Client: The target is a bacterial Nudix hydrolase domain-containing protein.

Target sequence: MAKKSAGILLYRLKSSDIEILLVHPGGPFWAKRDPQAWSIPKGEYDAGEDAYSAALREFEEELGAPCPRAVPIDLGEIHYSSGKRLVAWAMAGDFDPHELRSNMFEMEWPPRSRRIQEFPEVDKAQWFAMAEARGKILPAQRPFLDRLAEQLRRGGHSAPR

Starting minibinder: KYDKEFDKAEKEGKLSKSIKVIFDFADEMLDKVFENPPKNLKEYLKQRAEILKEAKKVAKKIKKYAKGKARKEDLEVLLIYVAFVLKALDQQ

This is the structural model for those sequences.
């Protein structure tokens, strides 16, 4: 059975641009990977947990701060080539990347060195303009960017007030 | 940053033959995953099988290079690195 994950695409509007908050995985295997290596904050959840609640929980676990309160935009689901699934919601809000507080994990590095080192699970958080985000984000997650842009465009056209 | 510690250990001759082969395997497989990611389940399964086939070749080398406790510990490192490569593939 394929595992399911849930995540938050945090966005903000800056001078008519859309900016996206992405996170970068920490540790020795990922440190040199930059293009196509960034993700929305996300994590796995069990069948008994509500996916949206899991997305909010994982946001706080990965960034060290609660997700900003906003009306969520349902971005639906994407599937990785492996068949694993990720559902996401977009939230309008702000986050200061300098305030990132990641959980740590331990591993022996270098291997067989007897040196146990701590590494952050998330080593960077950063705001990207939409065009830049497309090159940074894991390719399987790119549809979330497209869906957000479409939803915000529709919101602007359908805003009667 | 972390690569510098690994590079230093390699330059100083402190890495066993097993660890060098394991690292080279993981680095090569990760490069392939990012350069030519699978586009569907069929390609995913094919690439997964290729990664596991290459890992088995590395396991054979470890069994030649090390014995006893050292062999067991080297094989455990290989399993950890295989898991990282497969995780990268799973996210494509």
């Amino acid at each position: 059975m394929a595992k399911k994950s849930a995540g938050i695409l945090l966005y903000r509007l800056k001078s008519s641009d859309i900016e996206i908050l992405l996170v970068h995985p920490g540790g020795p295997f990922w440190a040199k990977r930059d293009p196509q290596a960034w993700s929305i904050p996300k994590g796995e959840y069990d069948a008994g947990e509500d996916a949206y609640s899991a997305a909010l929980r994982e946001f706080e676990e990965e960034l060290g701060a609660p997700c900003p309160r906003a009306v969520p935009i349902d971005l639906g689901e994407i599937h990785y080539s492996s068949g694993k699934r990720l559902v996401a919601w977009a939230m309008a809000g702000d986050f200061d990347p300098h305030e990132l507080r990641s959980n740590m994990f331990e591993m022996e590095w270098p291997p067989r060195s007897r040196r146990i080192q701590e590494f952050p699970e998330v080593d960077k958080a950063q705001w990207f303009a939409m065009a830049e985000a497309r090159g940074k984000i894991l390719p399987a997650q790119r549809p979330f960017l497209d869906r957000l842009a479409e939803q915000l465009r529709r919101g602007g056209h359908s805003a009667p007030r | 940053k972390y690569d510098k510690e690994f590079d230093k250990a390699e330059k100083e001759g402190k890495l066993s033959k097993s660890i060098k082969v394991i690292f080279d395997f993981a680095d090569e497989m990760l490069d392939k995953v990012f350069e030519n990611p699978p586009k569907n389940l069929k390609e995913y399964l094919k690439q997964r099988a290729e990664i596991l086939k290459e890992a088995k070749k590395v396991a054979k080398k470890i069994k030649k290079y090390a014995k006893g406790k050292a062999r067991k510990e080297d094989l455990e490192v290989l399993l950890i690195y295989v898991a990282f490569v497969l995780k990268a593939l799973d996210q494509q």

Every structure and outcome here is a computed prediction, unconfirmed by experiment.

Binder Y2 rests against target G27, P28, A31, W109 and F119, with a backbone hydrogen bond to W109. Rate Y2F: helps, hurts, or neutral?

Consultant: Neutral, as predicted, so the starting design remains the running best. F2 touches only target F29 and W109, while binder D3 picks up target P28 and W109, which may compensate.

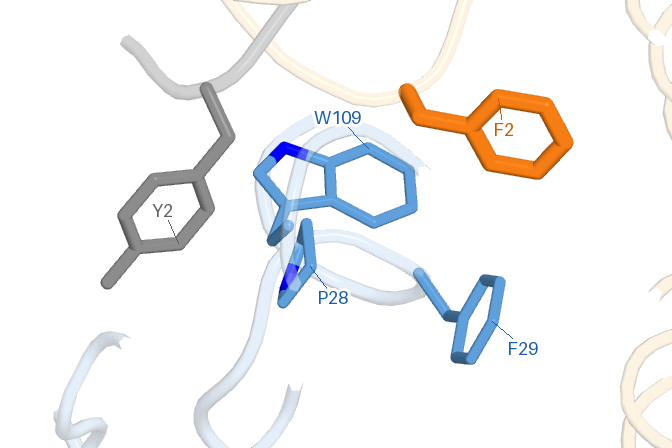
Y2F near target P28, F29 and W109, with the old binder overlaid on the new pose: old side chain gray, new orange, target blue. Only one of the repeated predictions is pictured each time, with dashes for its possible hydrogen bonds; the text counts only contacts that most of the models share.

Client: Binder E5, in helix 1, hydrogen-bonds to target Q117. If E5S were made, would binding suffer?

Consultant: Yes, predicted binding suffers, so E5 stays. Serine makes no stable target contact, probably because it is too short, and binder Y2 stops packing against target W109.

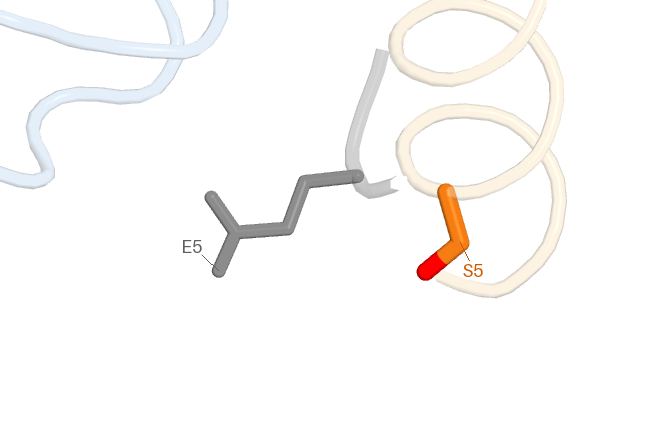
E5S, with the old binder overlaid on the new pose.

Client: Binder Q91, in helix 4, only grazes target K42, Y80, L138 and A140. Can you tell me whether Q91D damages the interface?

Consultant: No, predicted binding benefits greatly, and this variant becomes the running best. D91 forms a salt bridge with target K84, which binder D90 gives up. Binder D27 and F34 also gain backbone hydrogen bonds to target R33 and Q36. Moving the bridging charge may let the whole binder seat better.

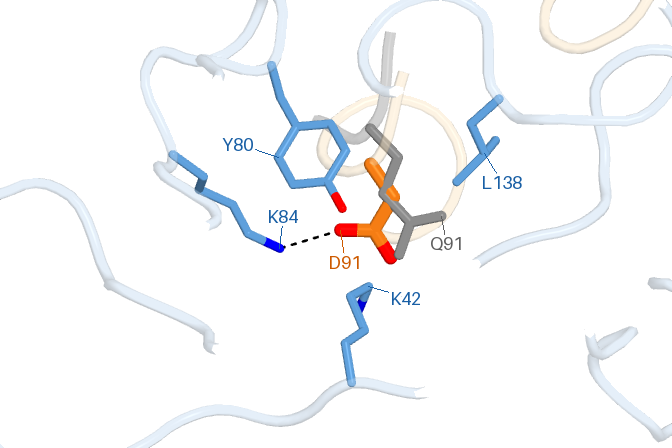
Q91D with target K42, Y80, K84 and L138.

Client: Binder D27 pairs with target K32 and R33, and binder F84 lies against target F29 and M107. Give me a call on D27E with F84I: keep, cut, or indifferent?

Consultant: Indifferent; predicted binding is flat, so neither carries forward. E27 keeps both salt bridges but loses the backbone bond to R33. I84 retains only target F29, which binder F23 now also touches. Preserving the charge and hydrophobic character seems sufficient.

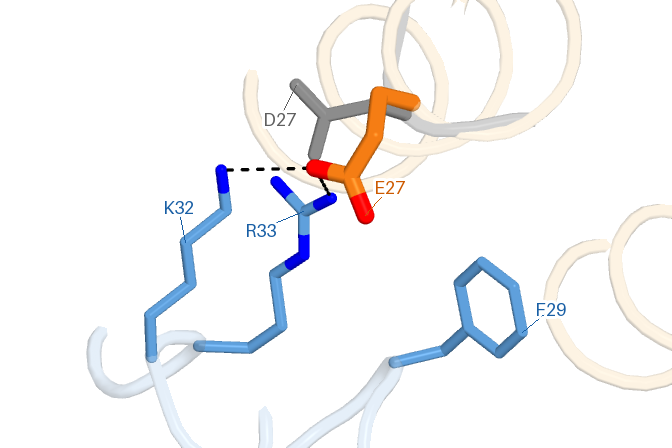
D27E with target F29, K32 and R33.

Client: Binder D3, in helix 1, hardly reaches target K32. Would ordering D3E give me a better binder?

Consultant: No, an equivalent one is expected, so D3 stays. The longer glutamate leans on K32 and forms a salt bridge, but competition from water may leave that pairing worth little.

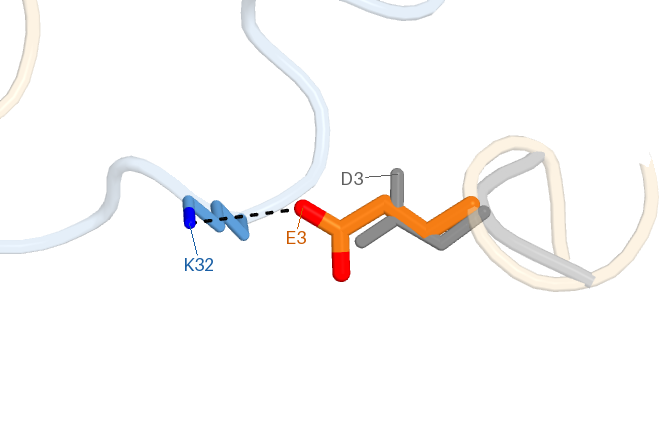
D3E with target K32.

Client: Binder F6 sits against target W109 and P111. With the F6W variant, does the binder become less sticky?

Consultant: No, it is modelled as equally sticky, and F6 stays. The larger ring adds target P110, while binder Y2 loses its packing with W109 and binder E5 its bond to Q117, perhaps an even trade. E5S loses those same contacts, so they may not fully explain its decline.

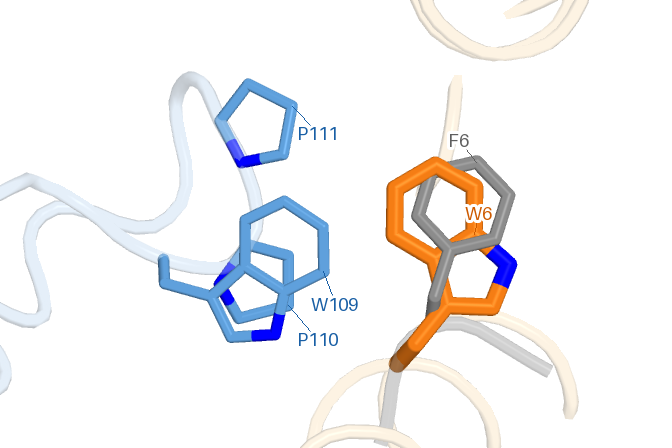
F6W with target W109, P110 and P111.

Client: Binder E35, in helix 2, just brushes target Q36. Rate E35K: helps, hurts, or neutral?

Consultant: Neutral in the prediction, leaving the running best unchanged. Lysine also only brushes Q36, so this position is probably too peripheral for the charge reversal to matter.

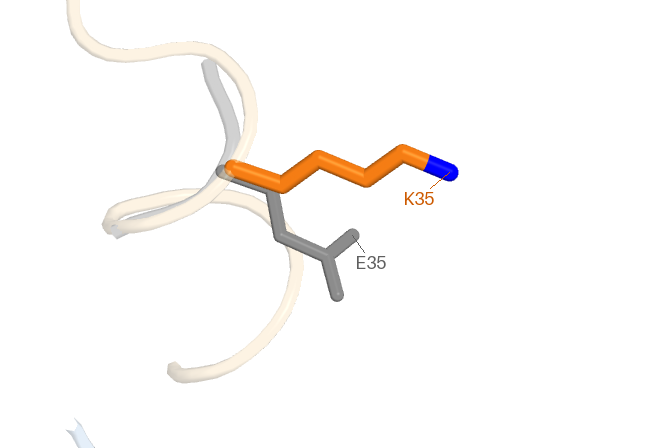
The binder's E35K substitution.

Client: In the running best, binder E5 contacts target P110, R115 and Q117, and binder D90 contacts target S82. If E5T and D90L were made, would binding suffer?

Consultant: Yes, predicted binding suffers badly, and both are dropped. T5 keeps P110 but loses the R115 salt bridge and Q117 hydrogen bond. L90 keeps its backbone bond to S82 and adds packing against target K84. As with E5S, shortening residue 5 may hurt, but so may removing an acid near K84; this variant cannot separate them.

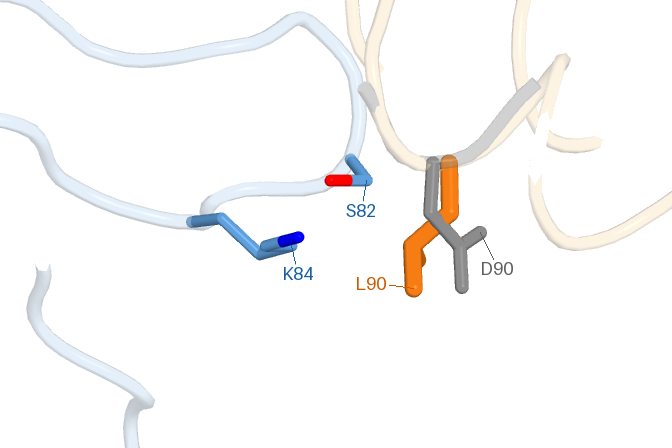
D90L with target S82 and K84.

Client: Binder L41, in helix 3, skims target S81 and S82. Can you tell me whether L41K damages the interface?

Consultant: No, binding is expected to hold, and L41 stays. Lysine lies against S82 and hydrogen-bonds to its backbone. Elsewhere, binder E73 loses a salt bridge to target R112 and binder R71 brings a like charge near it, possibly cancelling the gain.

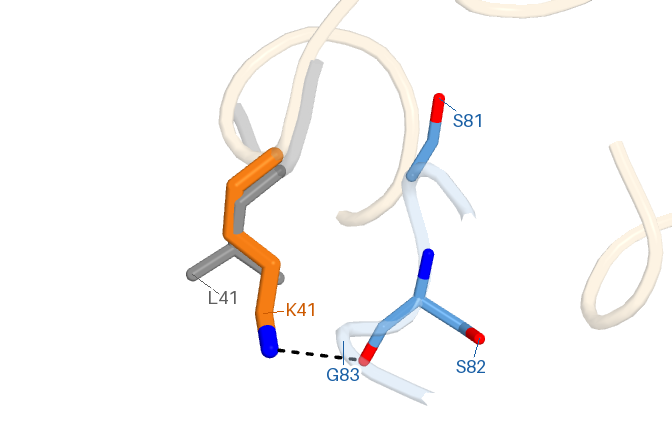
L41K with target S81, S82 and G83.

Client: Binder F34, in helix 2, packs against target W30, R33 and A37, and binder F84 against target F29 and M107. Your call on F34V with F84M: keep, cut, or indifferent?

Consultant: Keep; predicted binding improves, and both join Q91D in the running best. V34 fits against target W30 and Q36, retaining the backbone bond to Q36, while M84 holds F29. Binder F23 also reaches F29, and binder N40 gains a backbone hydrogen bond to target S81. Slimmer side chains may allow a closer fit, though neither substitution can be credited alone.

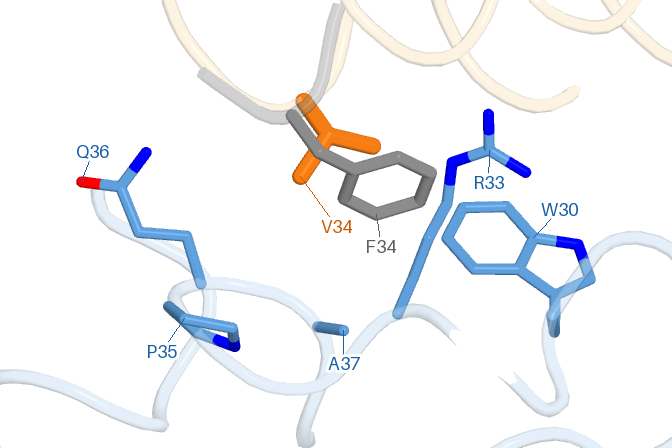
F34V with target W30, R33, P35, Q36 and A37.

Client: Binder N40 makes that bond to target S81 from a loop. Would ordering N40T give me a better binder?

Consultant: No, the prediction is an equivalent binder, so N40 stays. Threonine scarcely meets S81, while binder E73 regains its bridge to target R112. The backbone bond appears dispensable, or its loss is offset.

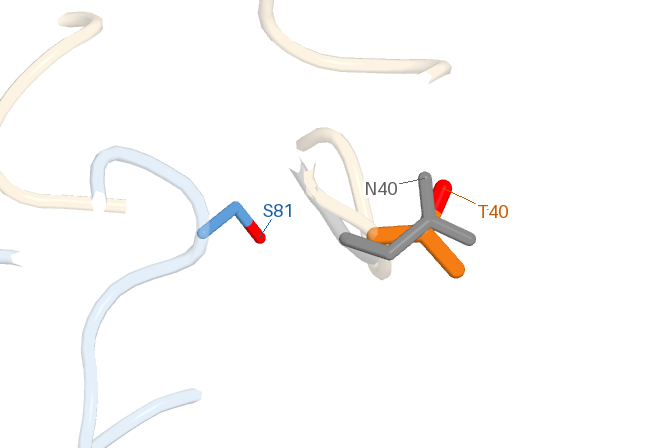
N40T with target S81.

Client: Binder L41 skims target S81 and S82, and binder D74, in helix 4, forms a salt bridge with target R112. With L41K and D74Y, does the binder become less sticky?

Consultant: Yes, far less sticky by prediction, so neither is kept. K41 again bonds to the S82 backbone. Y74 lies against R112 without a charge to pair with it, and binder V77 loses contact with that arginine. Since L41K alone is neutral on the earlier running best, losing D74 is the likelier cause, even though binder E73 now bridges to R112.

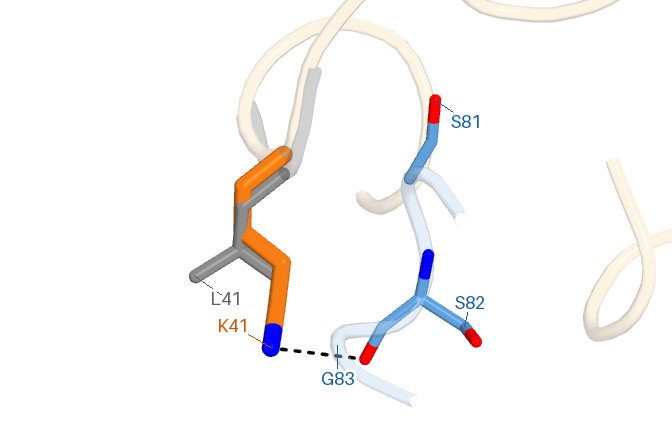
L41K with target S81, S82 and G83.

Client: Starting again from binder L41 and its faint contact with target S81 and S82, rate L41Y: helps, hurts, or neutral?

Consultant: Neutral, as computed, and the running best stands. The ring settles against S82 while binder N40 loses its bond to S81. Extra contact from position 41 seems to bring no net benefit.

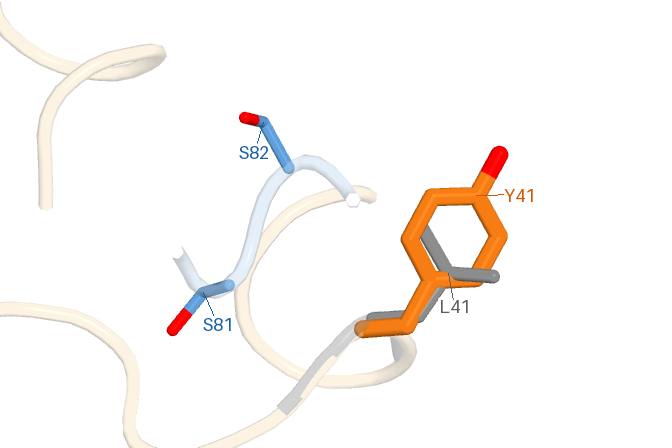
L41Y with target S81 and S82.

Client: Binder F6 rests on target W109 and P111, while the binder's terminal Q92 grazes target Y80, S81 and L138 through A140. If F6L and Q92H were made, would binding suffer?

Consultant: No, predicted binding holds steady, and neither is adopted. L6 keeps both partners, suggesting that an aromatic ring is optional there. H92 meets target W30 and L138 and hydrogen-bonds to the Q36 backbone, but pinning a mobile chain end may cost what it gains.

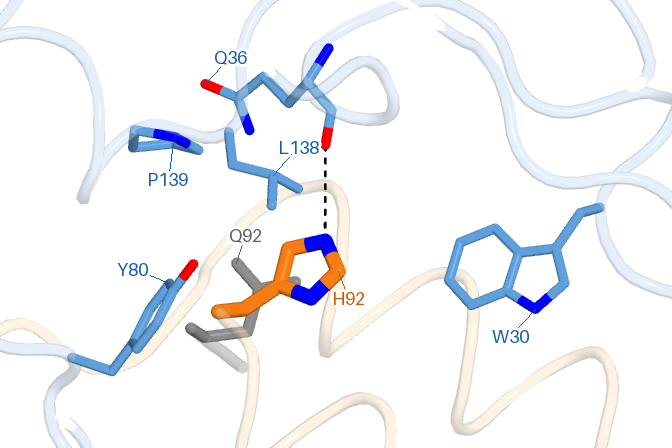
Q92H with target W30, Q36, Y80, L138 and P139.

Client: Binder E35 brushes target Q36, and binder Y81, in helix 4, presses against target F29. Can you tell me whether E35R with Y81M damages the interface?

Consultant: Yes, binding is predicted to suffer, so both are dropped. R35 remains peripheral and M81 still touches F29, but binder V77 loses target R112. Given the neutral E35K result, losing the tyrosine ring is the more plausible cause, though no variant isolates it.

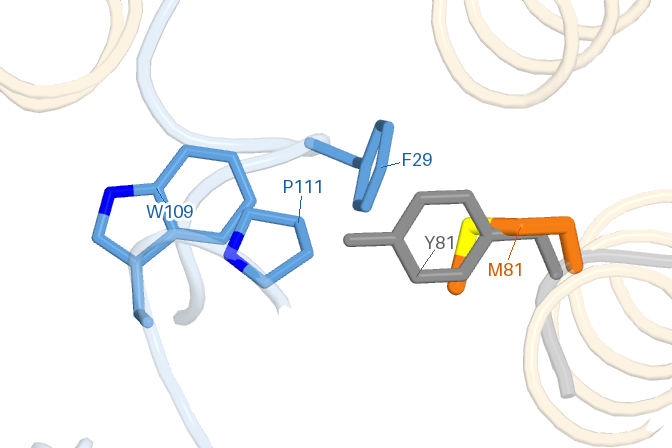
Y81M with target F29, W109 and P111.

Client: Which design is best overall?

Consultant: The one carrying Q91D, F34V and F84M. It is predicted to bind far better than the start, with a confidently modelled interface.

Its sequence: KYDKEFDKAEKEGKLSKSIKVIFDFADEMLDKVVENPPKNLKEYLKQRAEILKEAKKVAKKIKKYAKGKARKEDLEVLLIYVAMVLKALDDQ

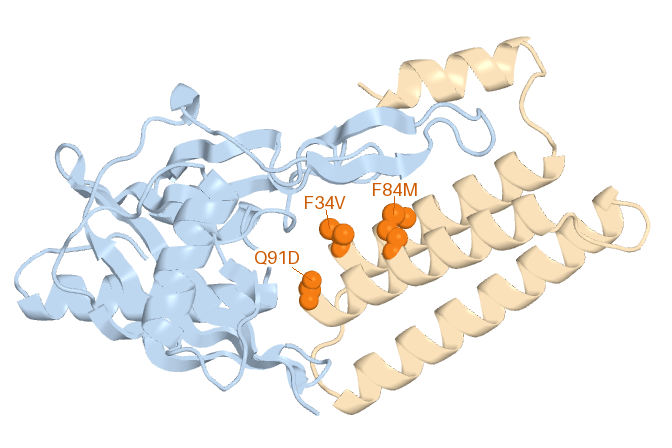
The final complex, with the target pale blue, the binder pale orange and the side chains from F34V, F84M and Q91D as orange spheres.

Client: What does this target want from a binder?

Consultant: The predictions favor well-placed acids facing its basic residues. The clearest case is binder D91 against target K84, followed by binder D74 against target R112. Binder D27 and D31 serve the target's K32 and R33 patch, with glutamate apparently acceptable at 27, and position 5 favors glutamate reaching target Q117.

They also favor hydrophobic cover: binder positions 2, 6, 19 and 23 over target W109 and P111, and 23, 30, 34, 81, 84 and 88 over target F29 and W30. Valine at 34 with methionine at 84 does better than two phenylalanines, while position 6 tolerates several hydrophobic shapes.

Added contacts at binder positions 3, 41 and 92 bring no evident gain. The predictions argue against shortening E5 and, less certainly because those substitutions come in pairs, against removing the charge at 74 or 90 or the ring at 81.